Researcher: The target is a 2Fe-2S iron-sulfur cluster-binding protein from Enterobacteriaceae.

Target sequence: NDPSLRHKVIFAKSGREEIWTTDKGTLLNFGEKLGVKMPSGCRVGQCGSCSTKVIAGNVQHLNGVEPSDEGAWLTCQCIPAGDITIDA

Starting minibinder: SSYIKKFLRKNIKMLKKYLSEEVDRELELKRAKKHSNERLLFVFIMSLKWVKSKIAKGEIPENNYNFRHDATVGVIFGEVLLKRLN

Here is the predicted structure of the unmutated complex.
Amino acid sequence: NDPSLRHKVIFAKSGREEIWTTDKGTLLNFGEKLGVKMPSGCRVGQCGSCSTKVIAGNVQHLNGVEPSDEGAWLTCQCIPAGDITIDA
Amino acid sequence: SSYIKKFLRKNIKMLKKYLSEEVDRELELKRAKKHSNERLLFVFIMSLKWVKSKIAKGEIPENNYNFRHDATVGVIFGEVLLKRLN
Repeated sequence: NDPSLRHKVIFAKSGREEIWTTDKGTLLNFGEKLGVKMPSGCRVGQCGSCSTKVIAGNVQHLNGVEPSDEGAWLTCQCIPAGDITIDA
Repeated sequence: SSYIKKFLRKNIKMLKKYLSEEVDRELELKRAKKHSNERLLFVFIMSLKWVKSKIAKGEIPENNYNFRHDATVGVIFGEVLLKRLN
């Protein structure tokens, strides 16, 4: 529970709108706990299988993991950088 | 045959119990083929670890999309590596 970071996350494909806070962890963890269908794999940024398009807004990358091409990001290694909409 | 091949065969068989038909298998295969042998093995081990952790905790609901996605990625990456080692 980190009071300094609170961001709206819209899951466009599932039709969910939720408030992310720092204690929710990565976007993958957040969506998974909410029951949102999100692709996943190694969960350490090495396989690309969690790649998900960010439709609007920006993410913050963790552990030096680079974003994927075409506006898609590895949700297992990123958190919102502000309010975002993702294709999940 | 090498220890790695035996490890892969054993654990691929286990992971195949949890395959998902919702995974884009061609996309995952394309991703797997771009990786080095070392990366494939690392991803396989991490996917296997995550899947085994969920099983050990009893967290396998019938419609657990992410669990089955993890298992399916593990199978695909593991099979690519196994073929390369033959």

Modeller: All structures here are computed, so every effect on binding is a prediction, not a measurement.

Researcher: What does Met46→Lys do in the binder's third helix?

Modeller: The starting design has no reliable placement on the target, so Met46 has no assignable partners. Predicted binding is about the same, and the parent stays. Lys46 lies against target Cys42 and Val44, to no evident advantage.

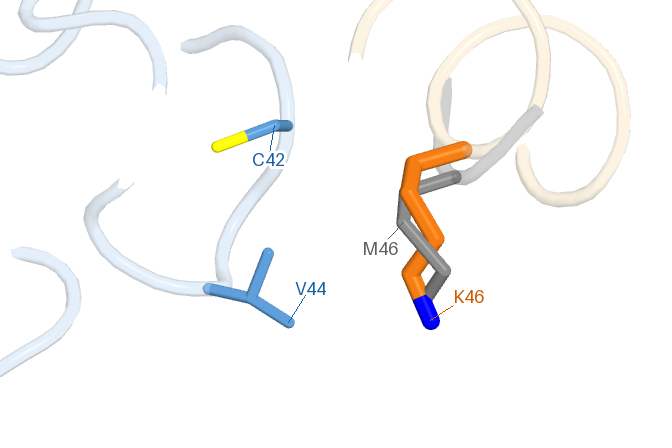
Binder Met46→Lys near target Cys42 and Val44, with the old side chain gray, the new one orange and target residues blue. The close-ups each come from a single predicted structure, whose polar contacts are dashed; the text follows the consensus of the predictions, so the two can differ.

Researcher: And Phe42→Pro, in the same helix?

Modeller: Phe42's partners are also unknown. The model sees no real change, so the replacement is dropped. Proline often disrupts helices, but with neither design reliably placed, we learn little about that here.

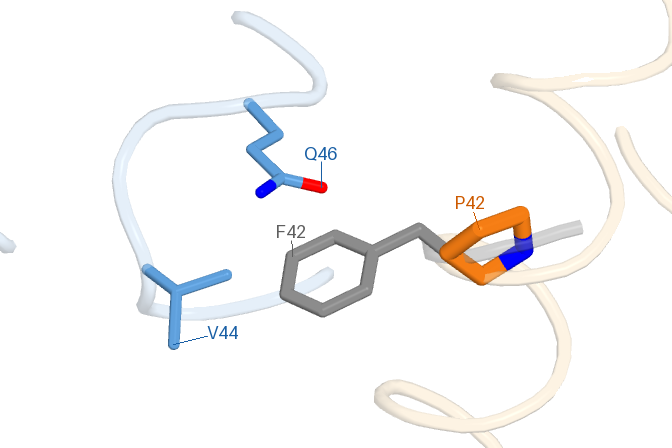
Binder Phe42→Pro with target Val44 and Gln46.

Researcher: What about Tyr65→Asp/Asp70→Tyr, in the fourth helix?

Modeller: Neither old residue has defined contacts yet. The pair is predicted to bind worse and is discarded. Its placement remains uncertain, so contacts cannot explain why.

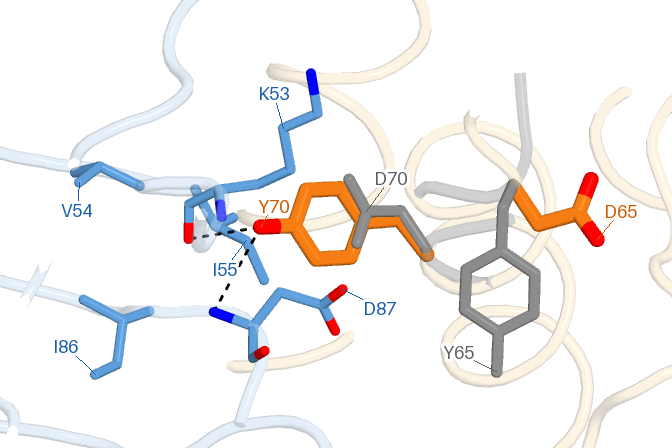
Tyr65→Asp/Asp70→Tyr, with the old binder overlaid on the new pose, near target Lys53, Val54, Ile55, Ile86 and Asp87.

Researcher: How does Val73→Ile fare, further along that helix?

Modeller: Val73 likewise has no assignable partners. This is a predicted gain and becomes the parent. The binder now has a defined position, with Ile73 against target Gly41 and Ser49. The extra carbon probably fills space beside these small loop residues.

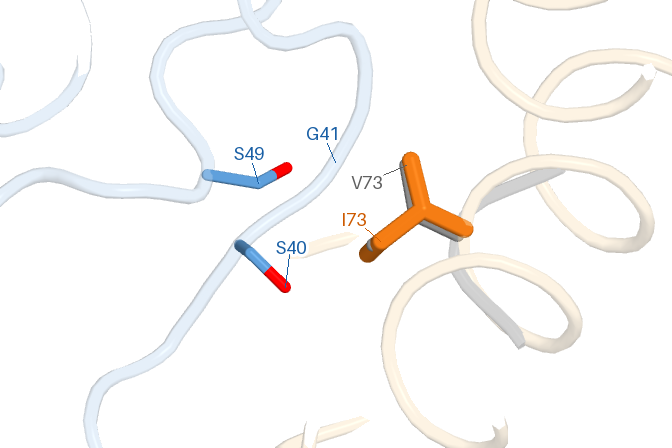
Binder Val73→Ile with target Ser40, Gly41 and Ser49.

Researcher: What happens with Tyr65→Gln/Phe77→Lys?

Modeller: Binder Tyr65 rests on target Lys37 and Met38, and binder Phe77 on target Cys47. Replacing both brings a large predicted loss, so the parent stands. The binder loses its reliable placement. Two aromatic contacts disappear together, and this round cannot apportion the blame.

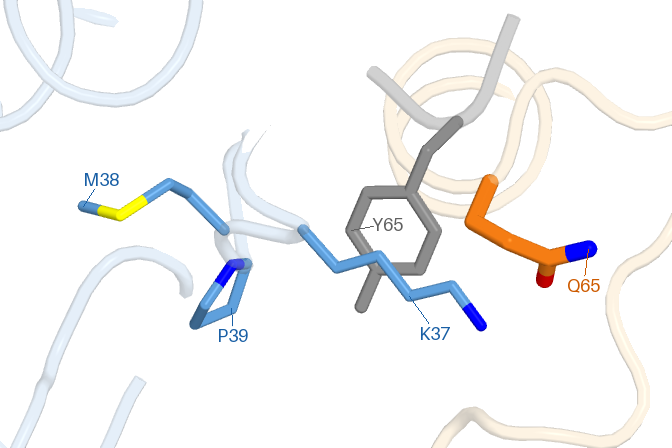
Binder Tyr65→Gln with target Lys37, Met38 and Pro39.

Researcher: And Asn66→Arg/Phe77→Tyr?

Modeller: Binder Asn66 touches target Glu32 and hydrogen-bonds to the target's Ser40 and Met38 backbone, while binder Phe77 covers target Cys47. The variant is far less likely to bind, by the model, and is set aside. It has no dependable position. Arginine may be too long for that bonding site, or tyrosine's hydroxyl may fit poorly.

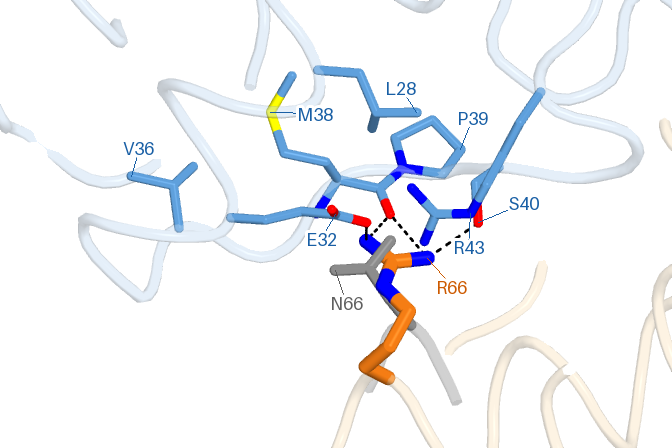
Binder Asn66→Arg with target Glu32, Met38 and Ser40.

Researcher: What does Glu22→Gln do, in a binder loop?

Modeller: Glu22 forms a salt bridge with target Lys37. Predicted binding hardly moves, and we keep the parent. Gln22 hydrogen-bonds to the same lysine, so the charge seems dispensable.

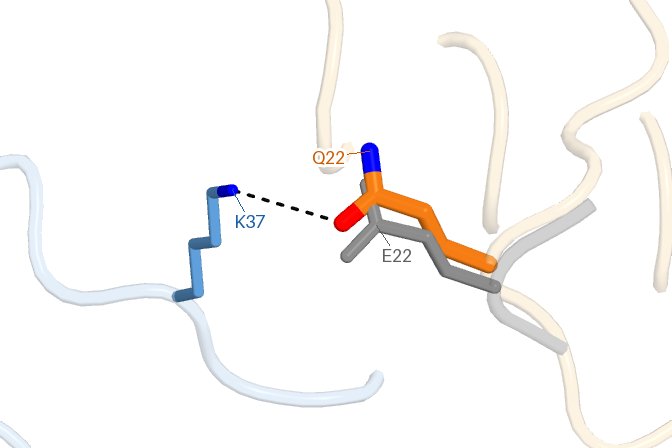
Binder Glu22→Gln with target Lys37.

Researcher: What about Phe77→Lys alone?

Modeller: It removes the ring lying on target Cys47. Binding is predicted to be about the same, and the parent is retained. Lys77 only grazes target Cys47 and Ser49, so the ring appears unnecessary. That points to Tyr65→Gln in the earlier paired loss, though a combined effect remains possible.

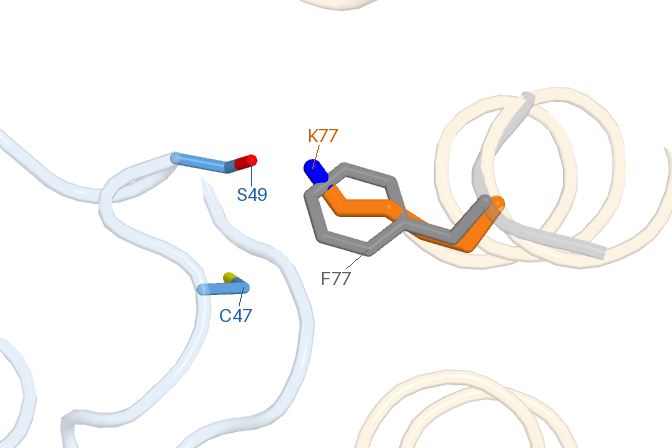
Binder Phe77→Lys with target Cys47 and Ser49.

Researcher: How does His35→Phe turn out, in the loop before the third helix?

Modeller: His35 hydrogen-bonds to the backbone of target Cys47. The variant is predicted to bind better and is carried forward. Phe35 lies against that cysteine, suggesting that nonpolar cover is worth more here than the hydrogen bond. Binder Asp70 also settles against target Gly41, while binder Arg39 loses some packing with target Gln46.

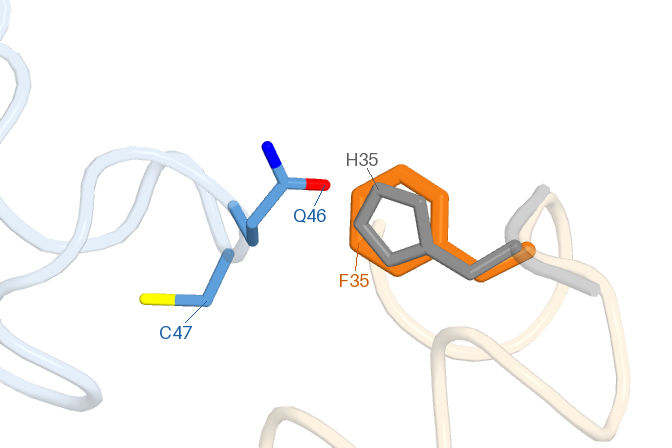
Binder His35→Phe with target Gln46 and Cys47.

Researcher: And Phe42→Leu?

Modeller: In this parent, binder Phe42 touches target Val44 and Gln46. Leucine gives a predicted gain, and we keep it. Leu42 retains only the contact with target Gln46, so the contacts don't explain the gain. A smaller, helix-friendly side chain may simply fit more comfortably.

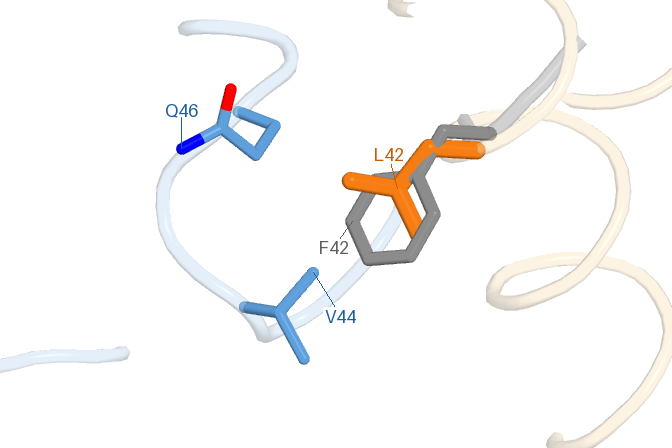
Binder Phe42→Leu with target Val44 and Gln46.

Researcher: What does Tyr65→Asn do?

Modeller: It takes away the ring resting on target Lys37 and Met38. Predicted binding is far worse, so Tyr65 stays. Asn65 makes no lasting contact, and neighbouring binder Asn66 trades its hydrogen bonds to target Met38 and Ser40 for a backbone bond and packing with that serine. Binder Arg31 gains a salt bridge to target Asp69. The ring probably braces this region, consistent with the losses when aspartate or glutamine replaced it in pairs.

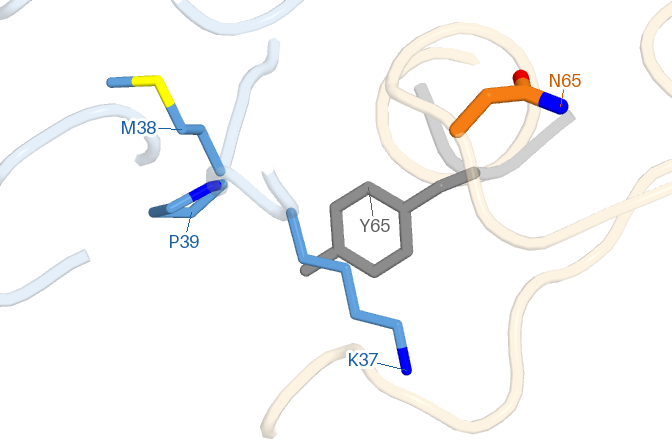
Binder Tyr65→Asn with target Lys37, Met38 and Pro39.

Researcher: How does Glu22→Gln behave in the current parent?

Modeller: Glu22 still pairs with target Lys37. The prediction is again essentially unchanged, as is the parent. This time Gln22 only brushes the lysine, so even the hydrogen bond looks optional.

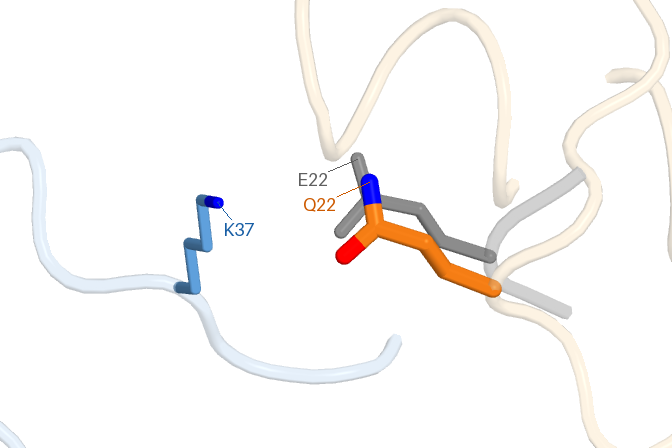
Binder Glu22→Gln beside target Lys37.

Researcher: What about Ile73→Tyr?

Modeller: Binder Ile73 sits against target Gly41 and Ser49. The result is a large predicted loss, and isoleucine remains. Tyr73 touches only the serine. Binder Glu28 loses its hold on target Ser49, and binder Arg31 shifts its backbone partner from target Gly48 to Cys47. The space seems to suit something larger than valine, while tyrosine probably crowds the second helix away from its partners.

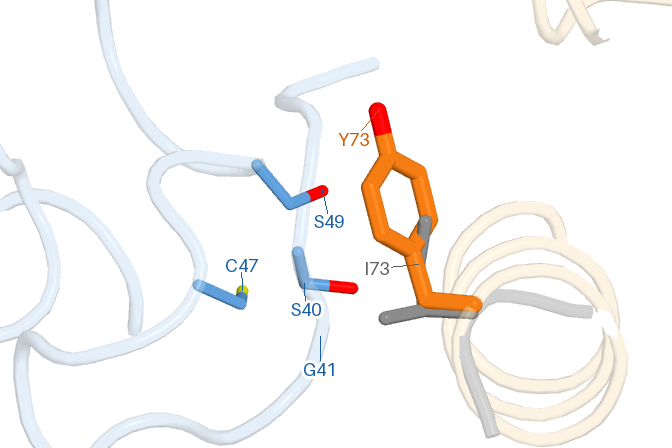
Binder Ile73→Tyr with target Ser40, Gly41, Cys47 and Ser49.

Researcher: And Glu22→Ile?

Modeller: This puts a nonpolar side chain in place of the salt bridge to target Lys37. The model finds little difference, so it is not adopted. Ile22 has no persistent target contact, while binder His69 gains one with target Ser40. The salt bridge evidently adds little, perhaps because water competes for both charges.

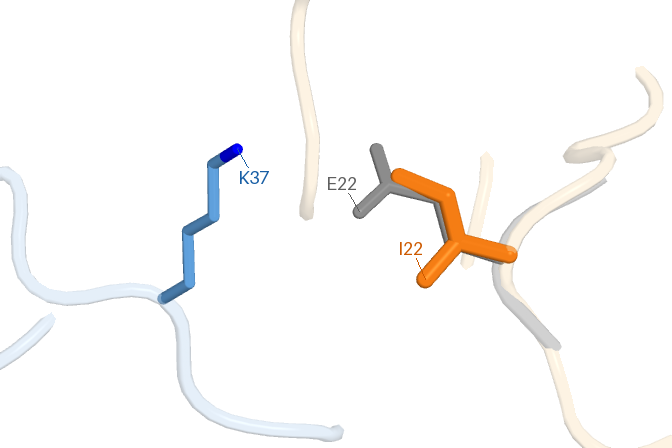
Binder Glu22→Ile with target Lys37.

Researcher: What happens with Arg31→Gln/Arg39→Leu, in the second and third helices?

Modeller: Binder Arg31 lies against target Gly48 and hydrogen-bonds to its backbone. Binder Arg39 bonds to both the backbone and side chain of target Gln46. The pair is predicted to bind far worse and is dropped. No reliable placement survives. Arginine's reach and hydrogen-bond donors probably suit this loop, but either replacement could be responsible.

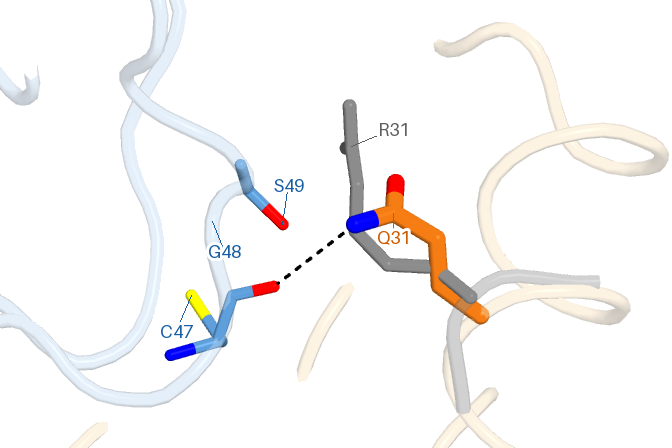
Binder Arg31→Gln with target Cys47, Gly48 and Ser49.

Researcher: How about Asn66→Gln/Gly74→Ala, both in the fourth helix?

Modeller: Binder Asn66 touches target Glu32 and bonds to the target's Ser40 and Met38 backbone. Binder Gly74 has no regular partner. This variant is more likely to bind, by the model, and becomes the parent. Gln66 reaches the backbones of target Val36 and Met38 and rests against target Glu32 and Ser40. Binder Ser47 gains a bond to the backbone of target Cys42. Ala74 makes no lasting contact but may steady the helix, so neither replacement can take sole credit.

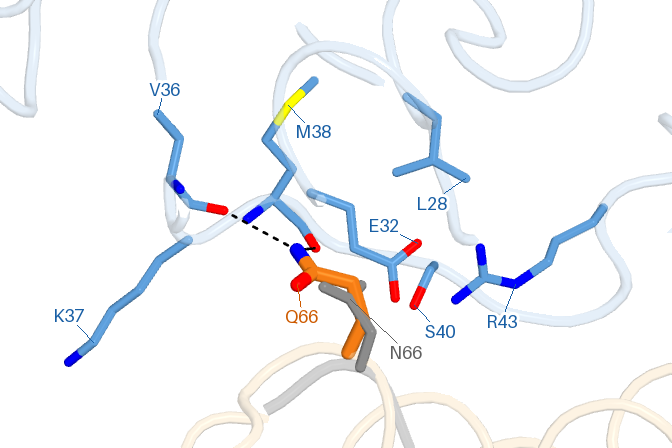
Binder Asn66→Gln with target Glu32, Val36, Met38 and Ser40.

Researcher: And Arg31→Ile/Asp70→Asn?

Modeller: Binder Arg31 holds target Gly48. Binder Asp70 hydrogen-bonds to the target's Ser40 and Gly41 backbone, and forms a salt bridge with target Arg43. A large predicted loss follows, leaving the parent in place. The model can no longer position the binder with confidence. Isoleucine's side chain cannot hydrogen-bond and asparagine lacks the charge, so either change could matter.

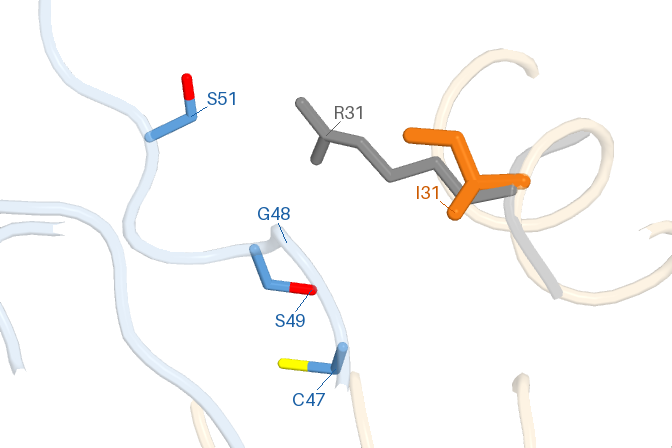
Binder Arg31→Ile, overlaid on the earlier design's pose, with target Cys47, Gly48, Ser49 and Ser51.

Researcher: Which design is best overall?

Modeller: The one carrying His35→Phe/Phe42→Leu/Asn66→Gln/Val73→Ile/Gly74→Ala. It is predicted to bind far better than the start, with a confidently modelled interface.

Final sequence: SSYIKKFLRKNIKMLKKYLSEEVDRELELKRAKKFSNERLLLVFIMSLKWVKSKIAKGEIPENNYQFRHDATIAVIFGEVLLKRLN

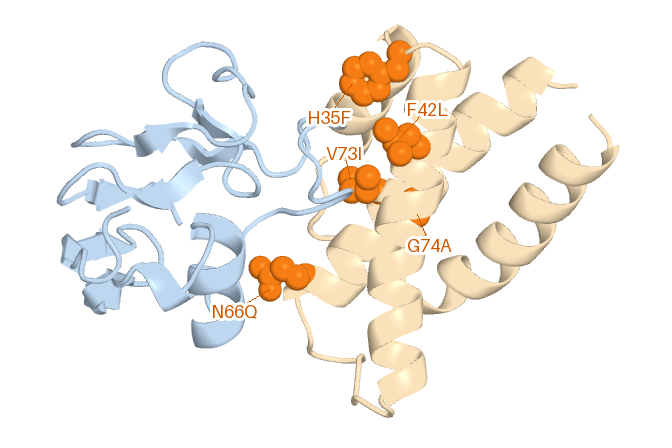
The final complex, with the target pale blue, the binder pale orange and side chains that differ from the start as orange spheres.

Researcher: What does this target want from a binder?

Modeller: The predictions favor close nonpolar cover and backbone hydrogen bonds along the target loop from Val36 to Ser49. The clearest binder preferences are Tyr65's ring over target Lys37 and Met38, a medium-sized Ile73 against target Gly41 and Ser49, Phe35 on target Cys47, and Leu42 beside target Gln46. Binder Val43, Met46 and Trp50 add cover across target Cys42 to Cys47, though their importance is not established.

Among the binder's polar residues, the predictions favor keeping Arg31 and Arg39 as donors to the target backbone, Asp70 opposite target Arg43, and Gln66 together with Ala74. That evidence comes only from paired replacements. Binder position 22 looks tolerant, and position 77 accepts lysine. The predictions argue against small polar residues at binder position 65, a bulky ring at 73, and stripping out the arginines or aspartate that grip the loop.